The binder covers a mostly helical surface of a DUF1330 domain-containing protein from Alphaproteobacteria. Leucine, methionine, alanine and tyrosine side chains form a largely nonpolar patch there, bordered by charged residues, asparagines and a histidine.

Target sequence: MYIRVVNLKFSSKIDSDAMQALAKHEMINNLPGIISIETFQVSELHSIGILKFDSKESAEKSKVVYIDNMKKNPNIRVEIFEGERLFIVEKS

Starting minibinder, 93 residues: SEPEKNIRDIKLVLYFFIQLFLSDEDSKEAKKLVDNIKTEKDFKKFIKAFMKAFKKNNKNEPYYEEKKEFLKKSLKGLLKDFKELLKEKKAEQ

This is the structural model for those sequences.
Amino acid sequence: MYIRVVNLKFSSKIDSDAMQALAKHEMINNLPGIISIETFQVSELHSIGILKFDSKESAEKSKVVYIDNMKKNPNIRVEIFEGERLFIVEKS
Amino acid sequence: SEPEKNIRDIKLVLYFFIQLFLSDEDSKEAKKLVDNIKTEKDFKKFIKAFMKAFKKNNKNEPYYEEKKEFLKKSLKGLLKDFKELLKEKKAEQ
């Protein structure tokens, strides 16, 4: 299990809404090896996404599709933190 | 549970693709095409125009073929979703 945390800041609400629509409707269906996408709003123009991939290789393939182009876009600031899952514990 | 799909969200995704993959020069015309999508024919017209501009803007960039195939798959899926939403909208009238 490979985890990517994406910290996103937008210049406008339309850009934020578009990213949410992309995650809900396109990325969950089409990113290589994607298992789940969870997002939450820190503030109106600031959100965090948590993506789980089946492998590091899948996560690296997905970078070339979206992340590199997001970094070039002046309307989006993106920071990424990622790695292999160490463990998960859940209260039953 | 699956998130509810609607035509506004589909157009937002198309807007995001324009911003990520097209030059400022080509983005203005592409956004007009998105704004005017009302029918399946309009959507297909957009796809053709978008992929032409994408090729023009990206053919010499790294990962062009990977991005092209991904966008073709994504746009095909979005077209399918759009067609289903049009059927639902017509049935509710």

The binder's helix 1 lies across target A18, A21, L22 and M70, while its helix 4 meets target E26, N30, V65 and Y66. All structures and outcomes here are computed, so each verdict describes a modelled interface that no experiment has tested. Each mutant is made from the running best, initially the starting design, and compared with it.

## Mutant 1: position 67

K to A at position 67, in helix 4, lowers predicted affinity. The lysine hydrogen-bonds to target N69, whereas alanine only grazes target V65. Binder L20 also loses its backbone hydrogen bond to N69, and binder F16 and F17 lose some packing, suggesting that the lysine helps seat helix 1.

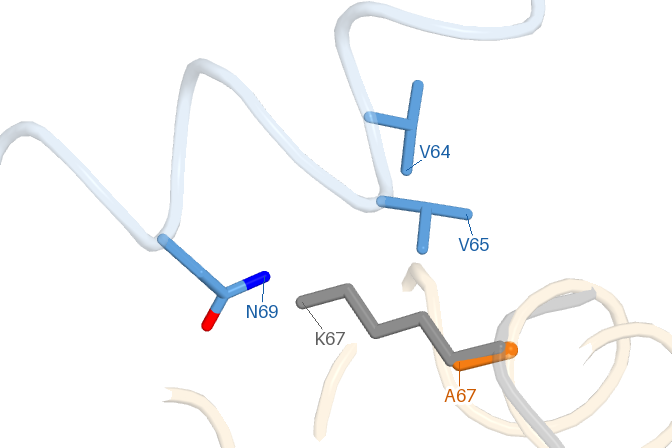
K to A at position 67, with the old side chain gray, the new one orange, and target V64, V65 and N69 blue. These views use one predicted model apiece and draw its polar contacts as dashes; some don't hold up in repeat predictions, and the text doesn't count them.

## Mutant 2: position 9

D to Y at position 9, in helix 1, is predicted to be harmful. Both side chains rest against target A21 and H25, but the aspartate's hydrogen bond to H25 disappears. Added bulk apparently cannot replace that polar contact.

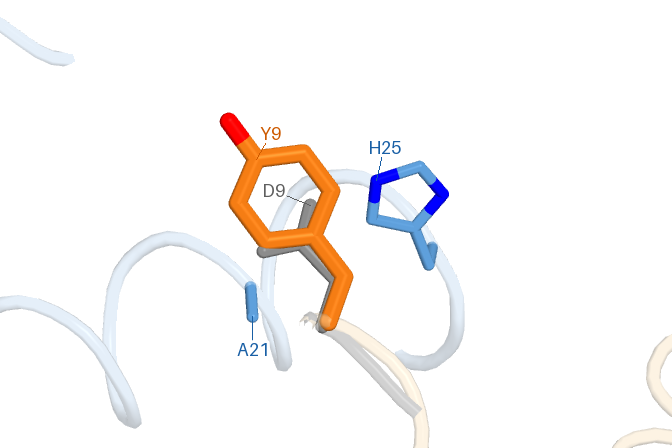
D to Y at position 9, beside target A21 and H25.

## Mutant 3: positions 12 and 19

With L to R at position 12 and Q to Y at position 19, both in helix 1, the modelled interface deteriorates. Arginine leaves the leucine's place against target D17 and A18 for target A21. Tyrosine engages more than the glutamine does, hydrogen-bonding to target D15 and, through a backbone bond, to target N73. Losing the leucine may outweigh these gains, but neither replacement is tested alone.

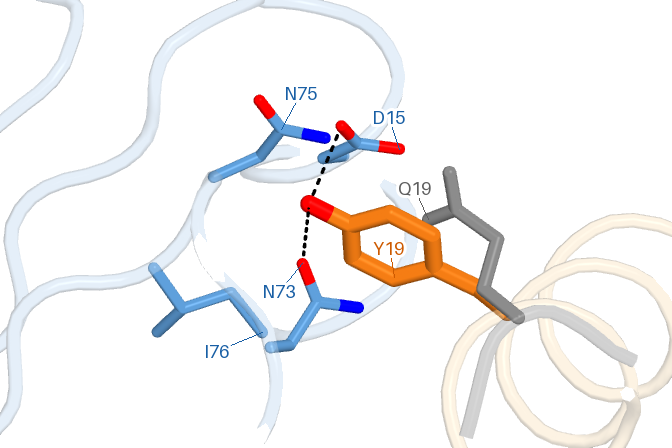
Q to Y at position 19, with target D15, N73, N75 and I76.

## Mutant 4: position 61

E to S at position 61 leaves predicted binding essentially unchanged. This loop glutamate only brushes target K72, and serine makes no lasting contact, so little seems to be at stake. The starting design remains the running best.

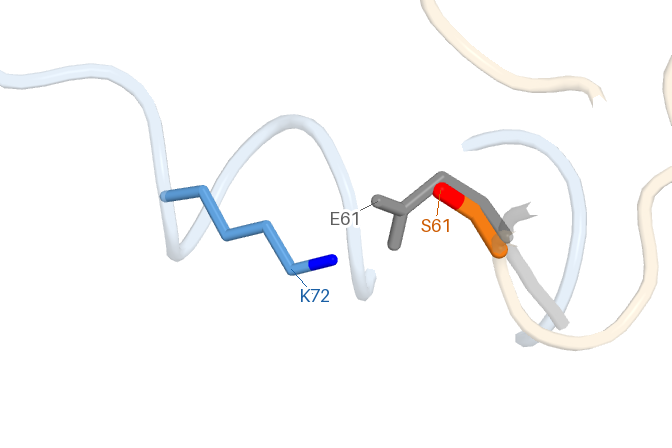
E to S at position 61, near target K72.

## Mutant 5: positions 16 and 17

After F to H at position 16 and F to Q at position 17, predicted affinity falls sharply. In helix 1, F16 covers target A18, M19, L22, M70 and I76, and F17 meets target L22, E26 and Y66. The mutant cannot be placed reliably on the target, so its contacts are unknown. Polar side chains probably suit this greasy patch poorly.

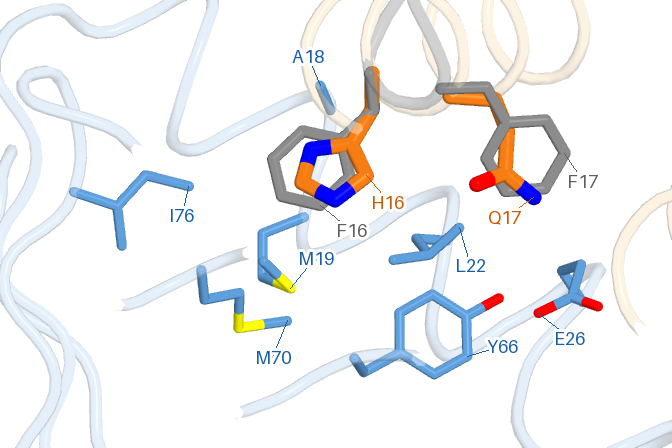
F to H at position 16 and F to Q at position 17, with target residues including M19, L22 and Y66.

## Mutant 6: position 70

F to Y at position 70, in helix 4, greatly improves predicted binding. The ring keeps its packing against target E26, N30, V65 and Y66, adds target L31, and now hydrogen-bonds to E26. Binder F21 also reaches Y66. The hydroxyl seems to supply a partner for the carboxylate at no cost in packing. This mutant becomes the running best.

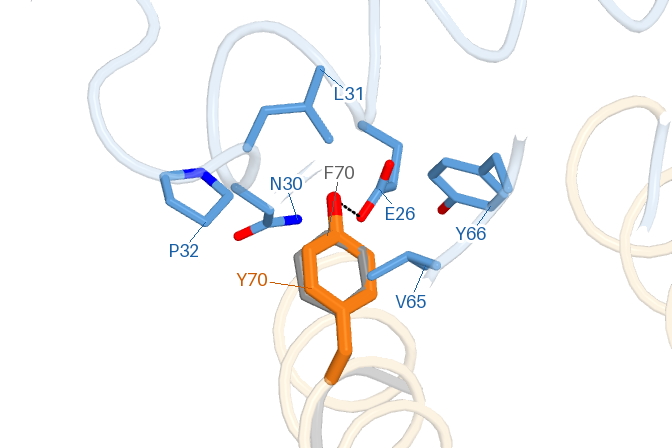
F to Y at position 70, among target E26, N30, L31, V65 and Y66.

## Mutant 7: positions 21 and 70

Together, F to L at position 21 and Y to T at position 70 are expected to hurt badly. The leucine, in helix 1, keeps target N69 but loses target Y66. Threonine retains only target V65 from the tyrosine's contacts. Both smaller side chains cover less surface, and their effects cannot be separated.

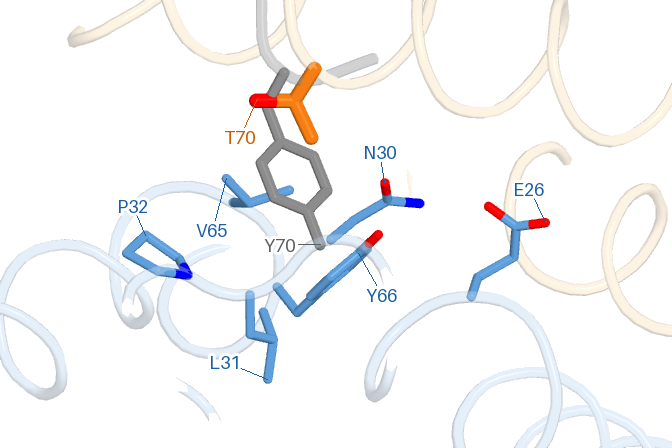
Y to T at position 70, with target E26, N30, V65 and Y66.

## Mutant 8: position 16

F to Y at position 16 is predicted to be very harmful. The ring still meets target A18, M19, L22 and I76 but loses target M70, and binder F21 loses target Y66. Unlike the hydroxyl at position 70, this one finds no hydrogen bond on the target, so burying it is probably costly.

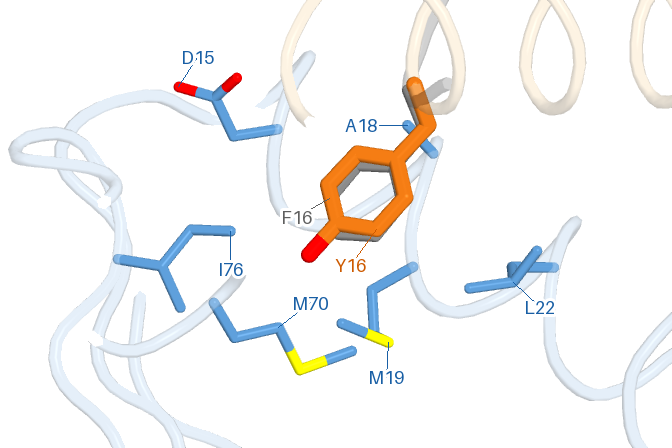
F to Y at position 16, among target A18, M19, L22, M70 and I76.

## Mutant 9: positions 6 and 16

Combining N to H at position 6 with F to W at position 16 is predicted to be harmless, with no clear gain. In helix 1, histidine hydrogen-bonds to target H25, which the asparagine hardly reaches. Tryptophan loses target M70 but adds target F10 and a hydrogen bond to the backbone of target D15. Its polar group thus has a partner, which may explain the tolerance, though the histidine could be masking a cost. Neither replacement is kept.

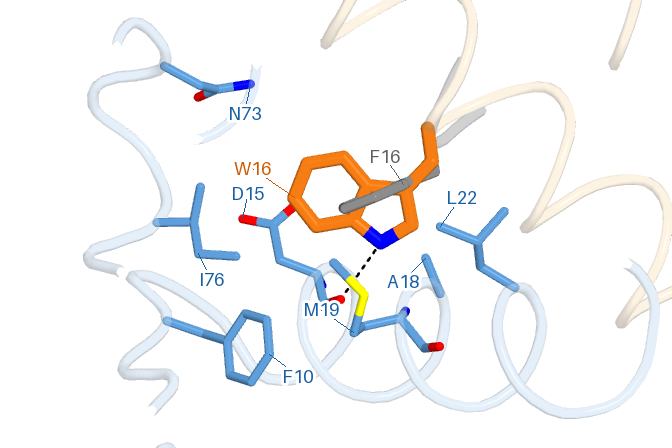
F to W at position 16, with target F10, D15, M19, L22 and I76.

## Mutant 10: position 74

With S to M at position 74, in helix 4, the modelled interface deteriorates severely. Serine hydrogen-bonds to target E26, while methionine lies against target N30 and Y66 instead. Binder Y70 loses its hold on E26 as well, so the longer side chain appears to disrupt the whole arrangement around that glutamate.

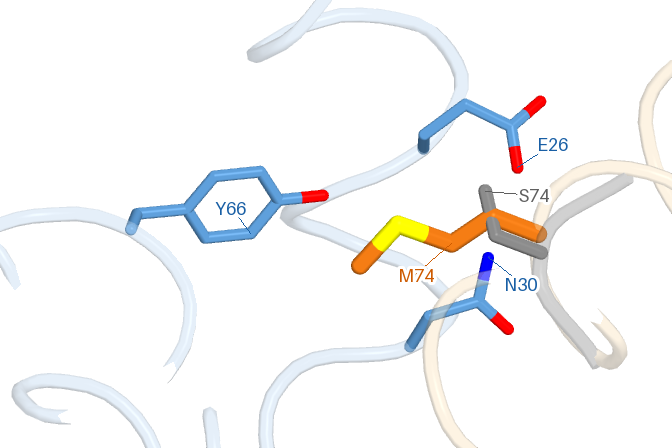
S to M at position 74, beside target E26, N30 and Y66.

## Mutant 11: position 70

Y to Q at position 70 reduces predicted binding. Glutamine touches target V65 and hydrogen-bonds to the backbone of target N30, but gives up the bond to target E26 and most of the ring's packing. A hydrogen bond elsewhere seems insufficient compensation.

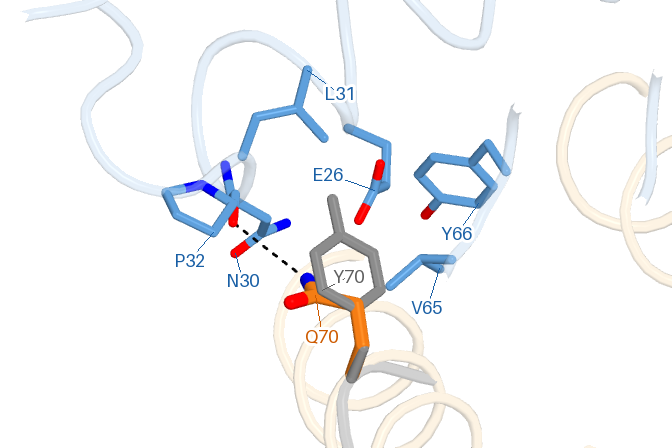
Y to Q at position 70, near target E26, N30, V65 and Y66.

## Mutant 12: position 70

For Y to E at position 70, predicted affinity falls steeply. Glutamate contacts only target V65, and binder S74 also loses its bond to target E26. Since the similarly sized glutamine costs less, repulsion from E26 is a plausible added penalty. Binder D81, also negative, now sits near E26 too.

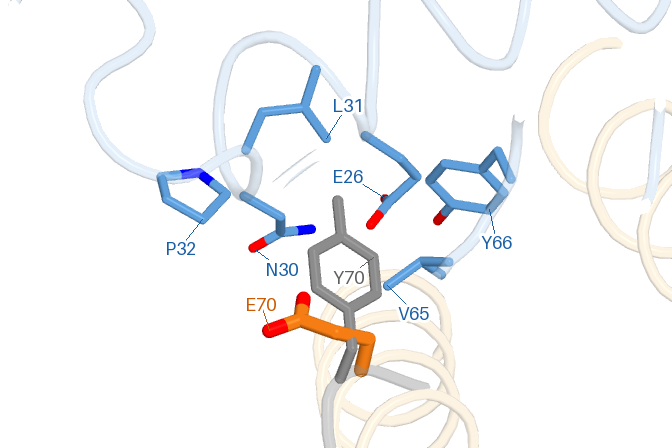
Y to E at position 70, with target E26, N30, V65 and Y66.

## Mutant 13: positions 16 and 31

F to L at position 16, paired with K to V at position 31, is expected to help. Leucine keeps target A18, M19 and L22 while releasing target M70 and I76. Position 31, in helix 2, has no stable target contact before or after. The contacts do not explain the gain, and neither replacement can take sole credit. Both join Y70 in the running best.

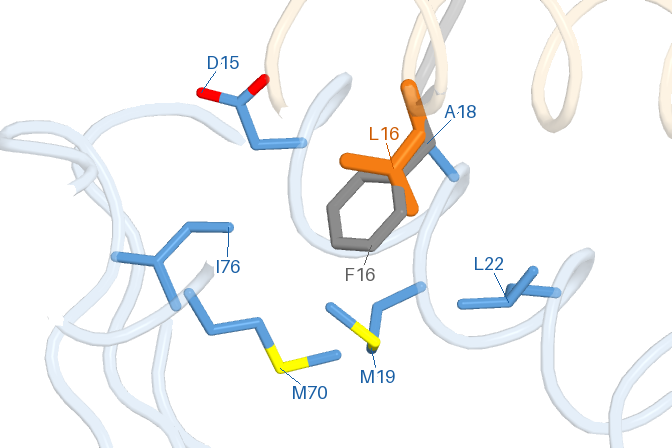
F to L at position 16, among target A18, M19, L22, M70 and I76.

## Mutant 14: position 9

With D to E at position 9, predicted affinity rises. Like the aspartate in the running best, glutamate touches target A21, hydrogen-bonds to target H25 and forms a salt bridge with target K24. Elsewhere, binder N6 gains a hydrogen bond to K24 and binder L78 reaches H25, although binder K5 brings a like charge near K24. The extra length may let these neighbours settle better. This mutant is the new running best.

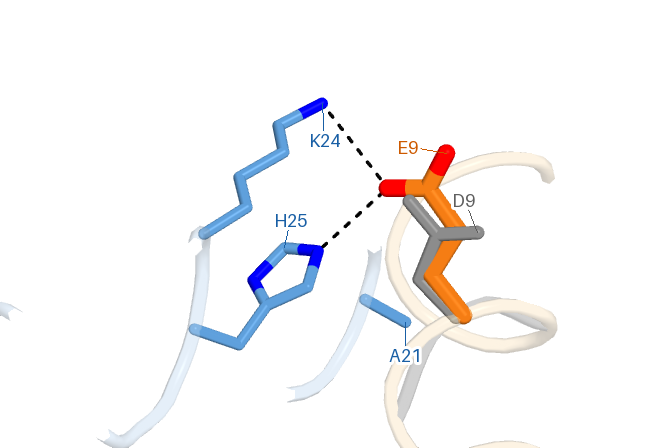
D to E at position 9, beside target A21, K24 and H25.

## Mutant 15: positions 21 and 81

F to N at position 21 and D to L at position 81 together reduce predicted binding. Asparagine trades the ring's packing against target Y66 and N69 for a hydrogen bond to N69. Leucine, in helix 4, settles against target H25, which the aspartate only skims. Binder Q19 loses hydrogen bonds to target D15 and N75. The missing ring is a plausible cause, though it is not isolated.

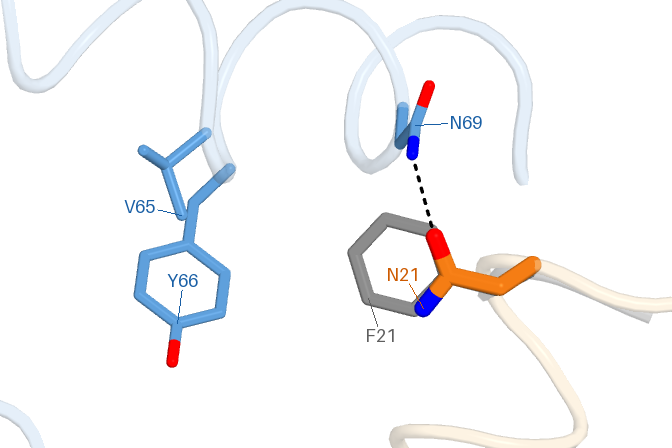
F to N at position 21, with target V65, Y66 and N69.

## Mutant 16: positions 9 and 16

E to D at position 9 with L to M at position 16 is expected to hurt. Methionine covers target A18, M19 and L22 just as leucine does. The aspartate loses the salt bridge to target K24, and binder N6 loses its bond to that lysine. Undoing mutant 14 could account for the decline, so the methionine's effect is uncertain.

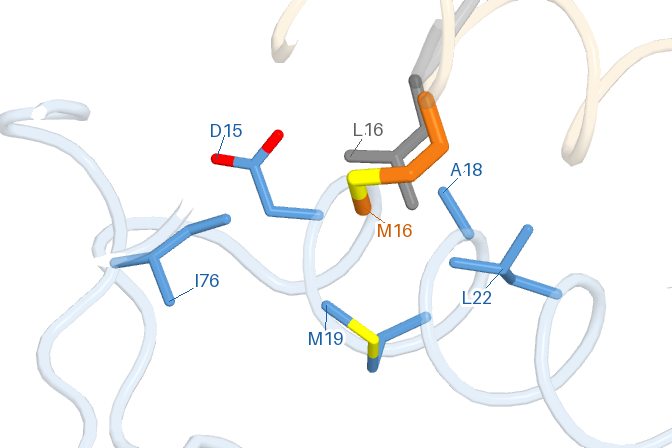
L to M at position 16, near target A18, M19 and L22.

## What the target wants

The best design overall is mutant 14, with predicted binding greatly improved over the start. It carries E9, L16, V31 and Y70.

Final sequence: SEPEKNIREIKLVLYLFIQLFLSDEDSKEAVKLVDNIKTEKDFKKFIKAFMKAFKKNNKNEPYYEEKKEYLKKSLKGLLKDFKELLKEKKAEQ

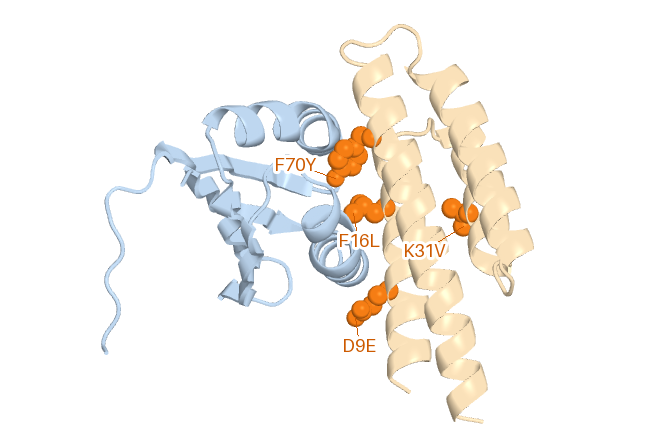
The final complex, with the target pale blue, the binder pale orange, and side chains that differ from the start as orange spheres.

On helix 4, the predictions favor tyrosine at position 70 and a small serine at 74, both hydrogen-bonded to target E26, plus lysine at 67 for target N69. On helix 1, they favor nonpolar side chains over target A18, M19, L22 and Y66: leucine or phenylalanine at 16 and, judging from paired replacements, leucine at 12 and phenylalanine at 17 and 21. Glutamate is preferred at position 9, facing target K24 and H25.

The predictions argue against tyrosine at 9 or 16, polar residues at 16 and 17 together, methionine at 74, and giving up the ring at 70, especially for a negative charge.